Designing a minibinder against a probable chorismate pyruvate-lyase

The target is a probable chorismate pyruvate-lyase from Pseudomonadota. The site combines loops and short stretches of helix and strand, offering exposed backbone, nonpolar patches and several acidic side chains.

Target sequence: MVVTVSDAPPTFLAELSWLAEYPADLSPPLLDWLCDQGSLTRRLQAIDLDSFTVEVVAEAWQPLDAESAAYMATAAEQQVWVRDVYLHLFGQPWVQARTLIPESTLAGPGQHLQRLGDKPLGAALFRHGQPDRTPLQLGRAKATEQGEDWLWGRRSTFFLQQHPLVVMEFFLPPLLEHLQ

The starting binder has 73 residues and two helices: MRSSSELNEIRRAFYELQLRQLARYQKAYRRARREARRSGDRGRSEVLRRVYLRFLRDFRRFKRRFKRLLRRR

Here is the predicted structure of the unmutated complex.
Amino acid sequence: MVVTVSDAPPTFLAELSWLAEYPADLSPPLLDWLCDQGSLTRRLQAIDLDSFTVEVVAEAWQPLDAESAAYMATAAEQQVWVRDVYLHLFGQPWVQARTLIPESTLAGPGQHLQRLGDKPLGAALFRHGQPDRTPLQLGRAKATEQGEDWLWGRRSTFFLQQHPLVVMEFFLPPLLEHLQ
Amino acid sequence: MRSSSELNEIRRAFYELQLRQLARYQKAYRRARREARRSGDRGRSEVLRRVYLRFLRDFRRFKRRFKRLLRRR
């Protein structure tokens, strides 16, 4: 069953692009957060656990695009479970996140990830210690197709018993204001 | 669907791509640190040093773990 918990978002992370090089001109606080390979969920919760919530925007099967398949070292001709969420603090969305879970991962060790509901994915991935993952790759996206402002974000491929999944996390204005 | 041999080729190509991205990231880190030191921006230089050291640690861990992944079916 696909659960759409928001009527509104017609688009989610538009015009994604991934950097080949480290962007040297970002502010130190932003660099520190973007390049922290620890759990972003835990870092947000450390600010204020009581207000931390996950809003599930959508979860659905989609065809896996070729660029994403290459980034996670898997075949392009498969379906991928896409989970789109906002991570909230203080009643505001701070992070806009997308997870790509190939059908082969869901058929195997990632089976429980399709049923997360409003639980944070990071808690599941870090439950048993540090997961195997690629180094972070930084990127840019728009929050919606209609937006003109670019967000900074990051992605990484996680490996669960050699089965891949990708998590993308883009920083929204409330988080950037916190860093000022 | 891809065969086992084709998946291993995809994984090898993926690993080589990660190595190239790492090399570019290291080069950019070194440049950014040099520029921060020349400008006297101690705060920026210290954050870049921490980020770079974390990145090196994480990359070394990735290399070891992914080589083991390539050996498994």

All structures and binding outcomes here are computed, not measured. Each step mutates the working design, meaning the best binder so far. That is initially the starting binder, which the modelling cannot place reliably on the target.

Would F62Q, in the binder's second helix, outcompete the working design? No, it is predicted to lose. An aromatic ring becomes a polar amide, but neither version docks convincingly, so contacts cannot explain the difference. F62 stays.

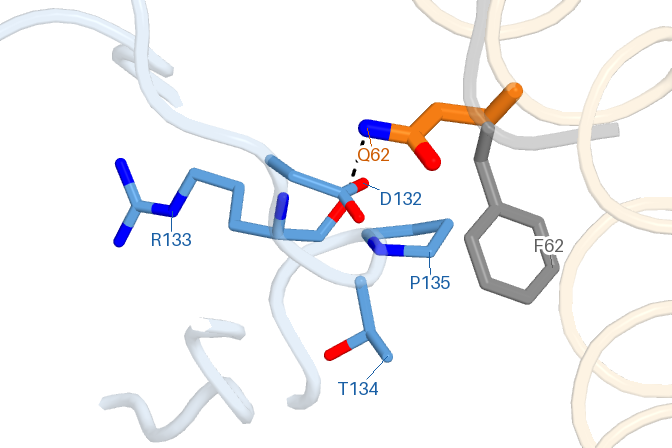
F62Q near target D132, R133, T134 and P135, with the old side chain gray, the new one orange and target residues blue. Dashes in these pictures mark polar contacts in a single prediction; the description keeps to bonds found in a majority of the models.

Would R65I, in the same helix, mature affinity? No, predicted affinity stays about flat. Trading a positive charge for a branched hydrocarbon leaves the placement uncertain, and R65 is retained.

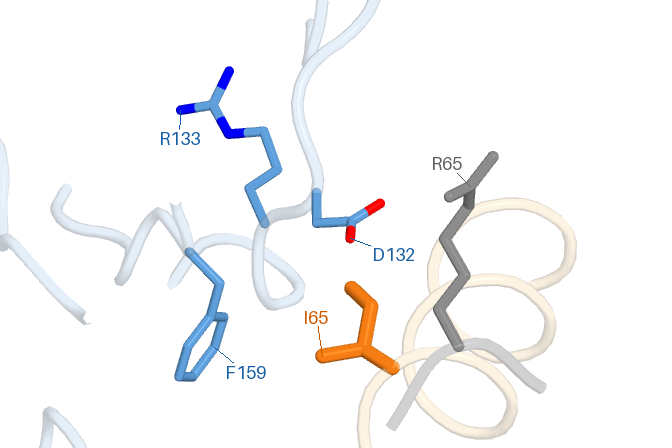
R65I near target D132, R133 and F159.

Which way does A28S, in the first helix, move binding? Upward, in the prediction. The binder now has a credible pose, with the new serine hydrogen bonding to the backbone of target Y22. A small hydroxyl may help anchor the helix against this loop. A28S enters the working design.

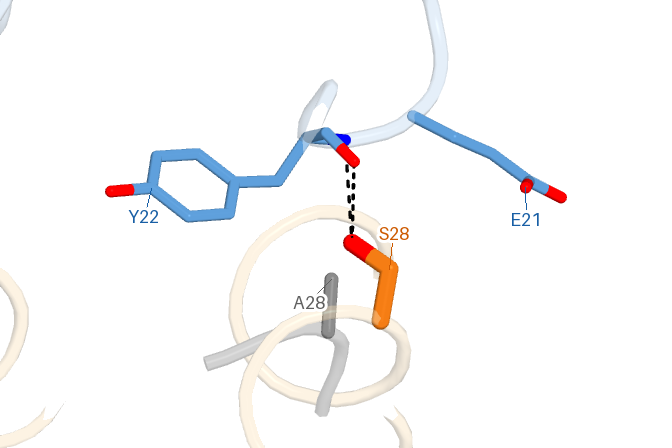
A28S beside target E21 and Y22.

Would D58A, in the second helix, beat the working design? Yes, by a wide predicted margin. The aspartate rested against target Q37, while alanine touches both Q37 and P135. Binder V47 also reaches target D32, though binder Q18 leaves target T134. Burying a carboxylate is costly, so a methyl group probably suits this spot better. D58A is carried forward.

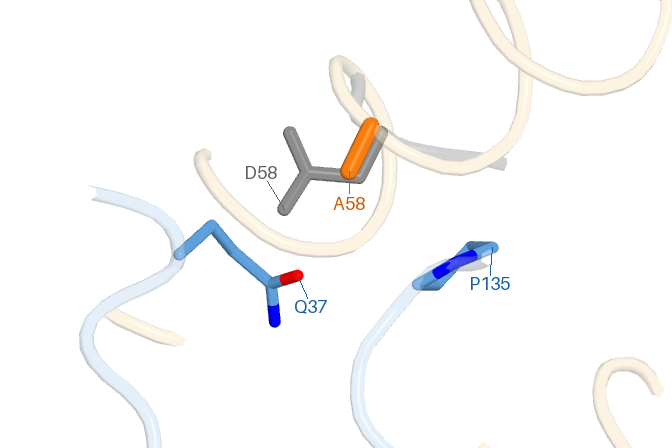
D58A beside target Q37 and P135.

Is Y25L, in the first helix, an affinity-maturing change? No, predicted affinity erodes sharply. Tyrosine hydrogen bonds to the backbone of target L19 and L138 and lies against A20, E21 and Q137. Leucine keeps only E21. It apparently lacks the reach and the hydroxyl to bridge these two target segments, so Y25 stays.

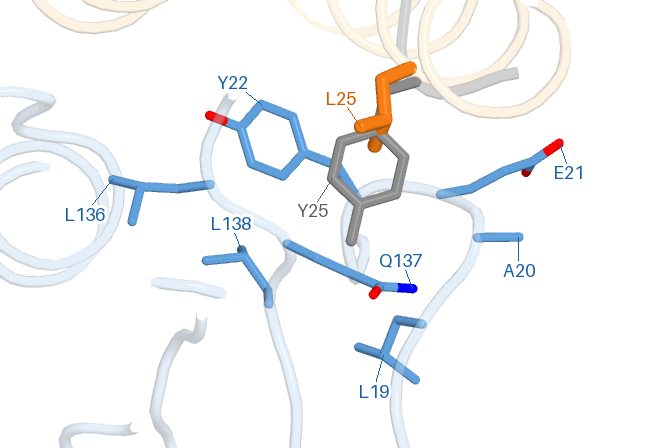
Y25L among target L19, A20, E21, Y22, Q137 and L138.

In which direction does S28K shift binding? Steeply downward, by the modelling. Serine both touches target Y22 and bonds to its backbone, whereas the lysine variant has no dependable pose. A long, charged chain may not fit so close to the loop. S28 is kept.

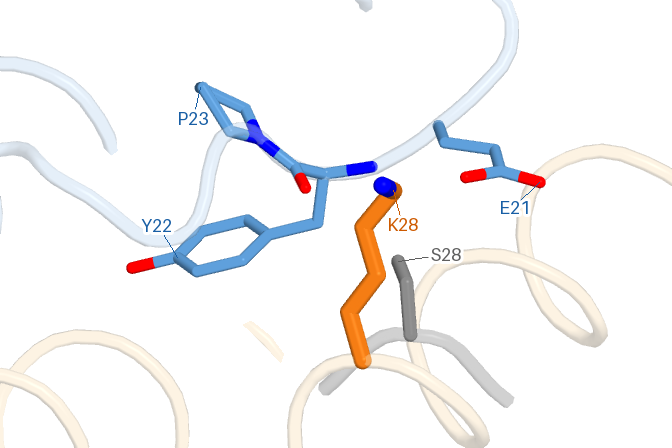
S28K laid onto the earlier design's pose, near target E21, Y22 and P23.

Could I10V, in the first helix, outcompete the working design? No, it is expected to lose. Isoleucine spans target A73, T74 and A75, but valine, one carbon smaller, misses A75. Binder S28 and L48 also lose their packing against target Y22. The extra reach seems useful, and I10 remains.

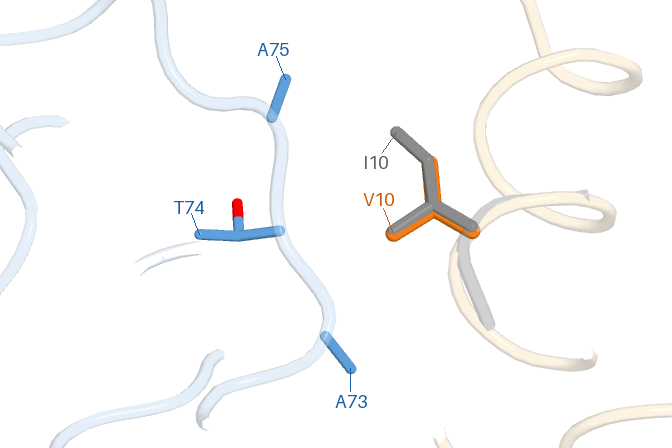
I10V beside target A73, T74 and A75.

Does R44E, in the second helix, mature affinity? No, computed affinity falls. Arginine donates hydrogen bonds to the backbone of target A24 and L26 and leans on P28. Glutamate keeps only the P28 contact, presumably because it cannot donate to backbone carbonyls. The mutation is dropped.

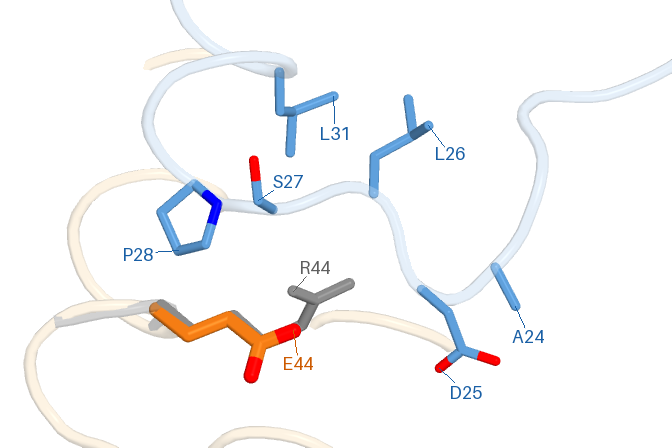
R44E near target A24, L26, P28 and L31.

Where does F62Y take binding? Far downward, in the prediction. In the working design, phenylalanine sits against target T134 and P135. Adding just a hydroxyl leaves no reliable pose, suggesting a lack of room or of a polar partner. F62 stays.

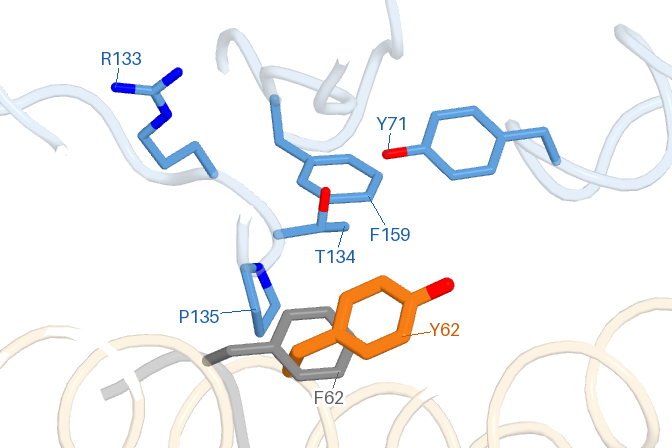
F62Y near target Y71, T134, P135 and F159.

Would F62L win against the working design? No, it is predicted to lose heavily. Leucine only grazes target T134, P135 and F159. Binder L22 also slips off target P135, and binder Y25 loses its bond to target L19 and its contact with Q137. Being hydrophobic appears insufficient without the ring's shape, so F62 is retained.

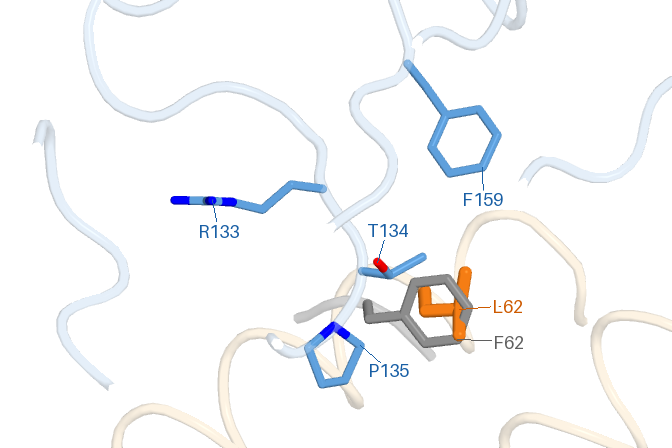
F62L beside target T134, P135 and F159.

Do I10T, R50Y and R54L together mature affinity? No, predicted affinity drops greatly. Threonine keeps only target A73 of isoleucine's three partners. In the second helix, tyrosine replaces a salt bridge to target D32 with a glancing contact, and position 54 stays marginal, brushing target C35 and Q37 instead of D32 and Q37. Lost packing and lost charge pairing could both contribute. All three are discarded.

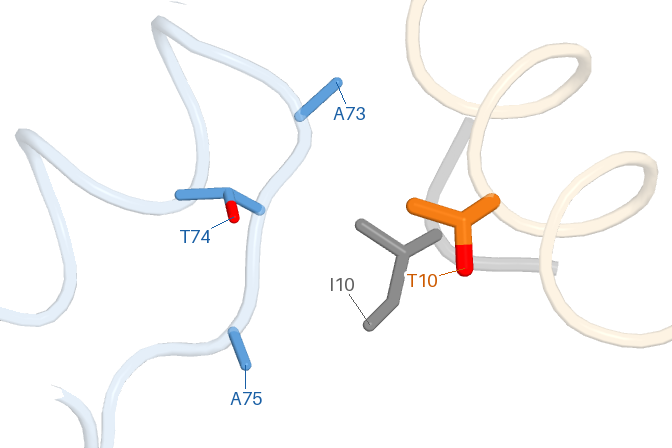
I10T beside target A73, T74 and A75.

Which way does F62G move binding? Strongly downward, as modelled. The ring that covered target T134 and P135 is gone, and the binder can no longer be placed with confidence. Glycine may also loosen the helix. The working design is unchanged.

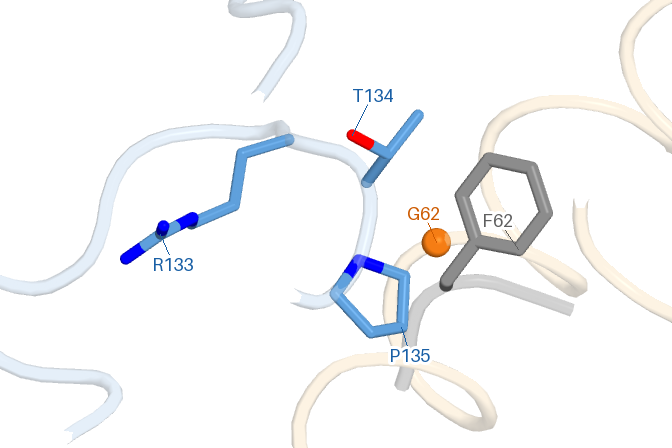
F62G laid onto the earlier design's pose, near target R133, T134 and P135.

Would R44W, F62Y and R72H jointly outcompete the working design? No, they are expected to fall far behind. No trustworthy pose remains. The original residues bonded to the backbone of target A24 and L26, covered T134 and P135, and bonded to Q162, respectively. F62Y alone already unsettles the pose, so this says little about the other two. None is kept.

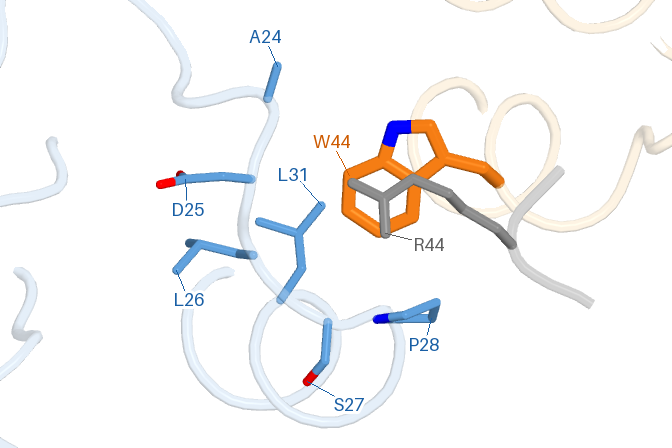
R44W near target A24, L26, P28 and L31.

Are R24Y, A32M and R44F an affinity-maturing set? No, computed affinity erodes severely, and docking becomes uncertain. In the first helix, R24 only skimmed target A20 and E21, while A32 nestled against target Y22. Methionine might crowd that spot, and phenylalanine cannot make the hydrogen bonds of R44, but the effects cannot be separated. The set is dropped.

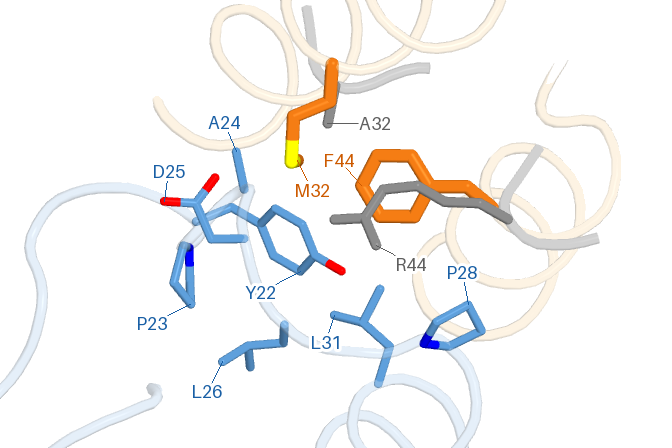
R44F and A32M laid onto the earlier design's pose, near target Y22, A24, L26 and P28.

In which direction do R2K, Y25D and R44V shift binding? Sharply downward, in the prediction, with no credible pose left. R2, in the binder's opening loop, touched target A75 and formed a salt bridge with E77. Lysine keeps that charge, but aspartate and valine are poor substitutes for the backbone-bonding Y25 and R44. Those are likely causes, though neither is isolated. None is adopted.

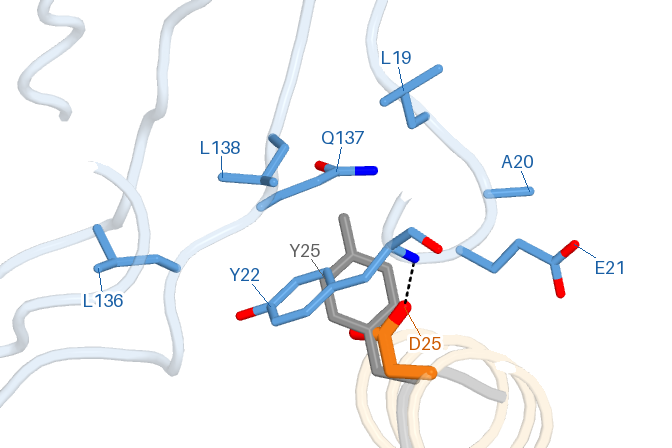
Y25D among target L19, A20, E21, Q137 and L138.

Would F62Q, tried now on the docked working design, outcompete it? No, it is predicted to lose badly. Glutamine touches target T134 but not P135, and the pose shifts. Binder F14 leaves target F159, and binder Y25 again loses target L19 and Q137. The ring at 62 seems to hold distant contacts in register, and it stays.

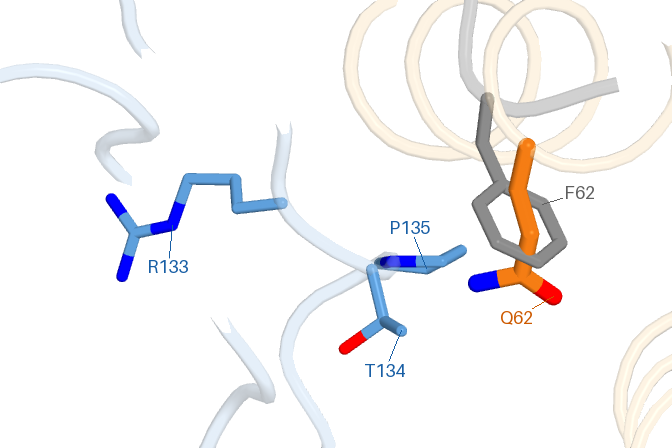
F62Q beside target R133, T134 and P135.

Do R2L, Q21R and R44Y mature affinity? Yes, predicted affinity improves. Leucine keeps target A75 but gives up the E77 salt bridge. In the first helix, Q21 bonded to the backbone of target L19 and A20, whereas arginine bonds to that of P135 and L136 and lies along Q137. Y44 keeps the bond to target A24 and the P28 contact, trading the L26 bond for packing against L31. Binder Q18 and V51 also reach target T134 and L31, respectively. Tyrosine may suit 44 by pairing a donor with a ring, but no single mutation can take the credit. All three are carried forward.

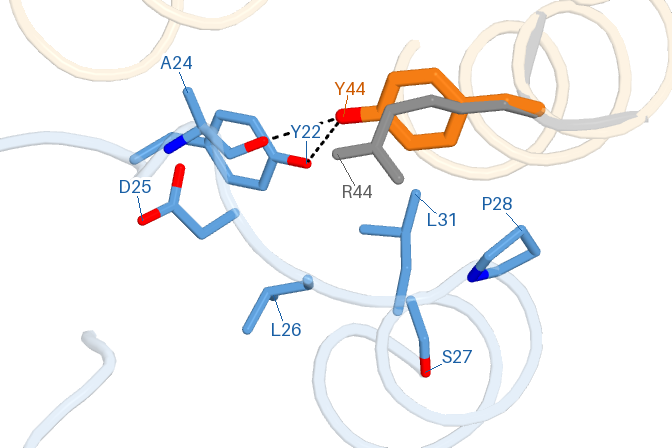
R44Y near target A24, L26, P28 and L31.

Which way does Y25L move binding in this new background? Far downward again, by the modelling. Leucine touches target E21 and Y22, but loses A20, Q137 and the backbone bonds to L19 and L138. The neighbouring R21 apparently cannot compensate, so Y25 stays.

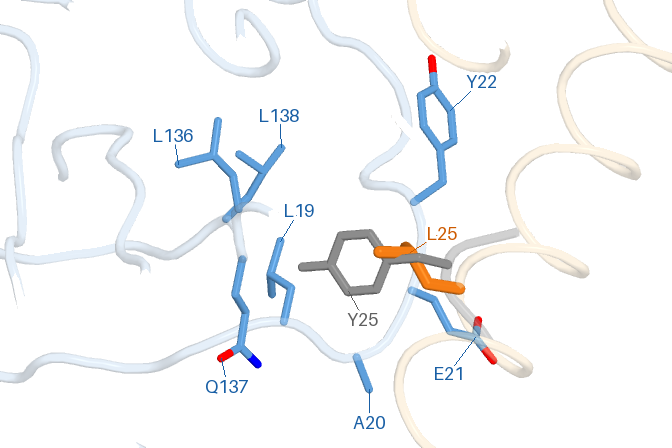
Y25L among target L19, E21, Y22, Q137 and L138.

The best design overall carries R2L, Q21R, A28S, R44Y and D58A. Its modelled interface is confident, and it is predicted to bind far better than the start.

Final sequence: MLSSSELNEIRRAFYELQLRRLARYQKSYRRARREARRSGDRGYSEVLRRVYLRFLRAFRRFKRRFKRLLRRR

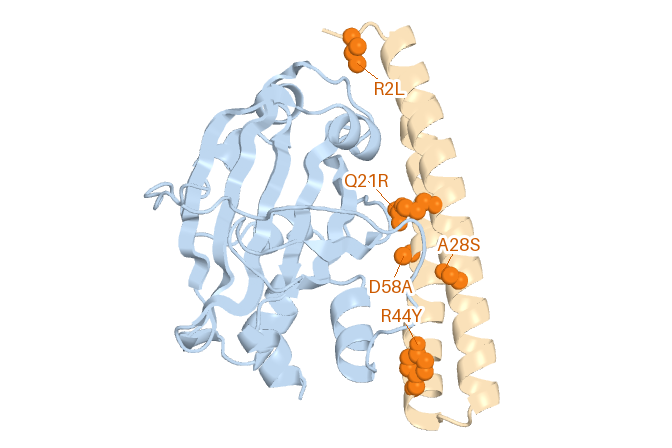
The final complex, with the target pale blue, the binder pale orange and side chains that differ from the start as orange spheres.

The predictions favor a binder that hydrogen bonds to this target's exposed backbone and fits its nonpolar patches closely. They favor tyrosine at binder position 25 to bridge target L19 and L138, serine at 28 beside target Y22, and phenylalanine at 62 over target T134 and P135. Alanine suits 58, next to target Q37 and P135, and isoleucine suits 10, along target A73 to A75. Position 44 appears to want a long hydrogen-bond donor, such as arginine or tyrosine.

Support for R21 and L2 comes only from a combined step. Other contacts in the final model lack an isolated test in a docked design: binder F14 lies against target Y71 to A73, T134 and F159, while binder R50 and R65 pair with target D32 and D132. The predictions argue against acidic side chains at 44 or 58, lysine at 28, smaller residues at 10 or 25, and every replacement tried for F62, even tyrosine.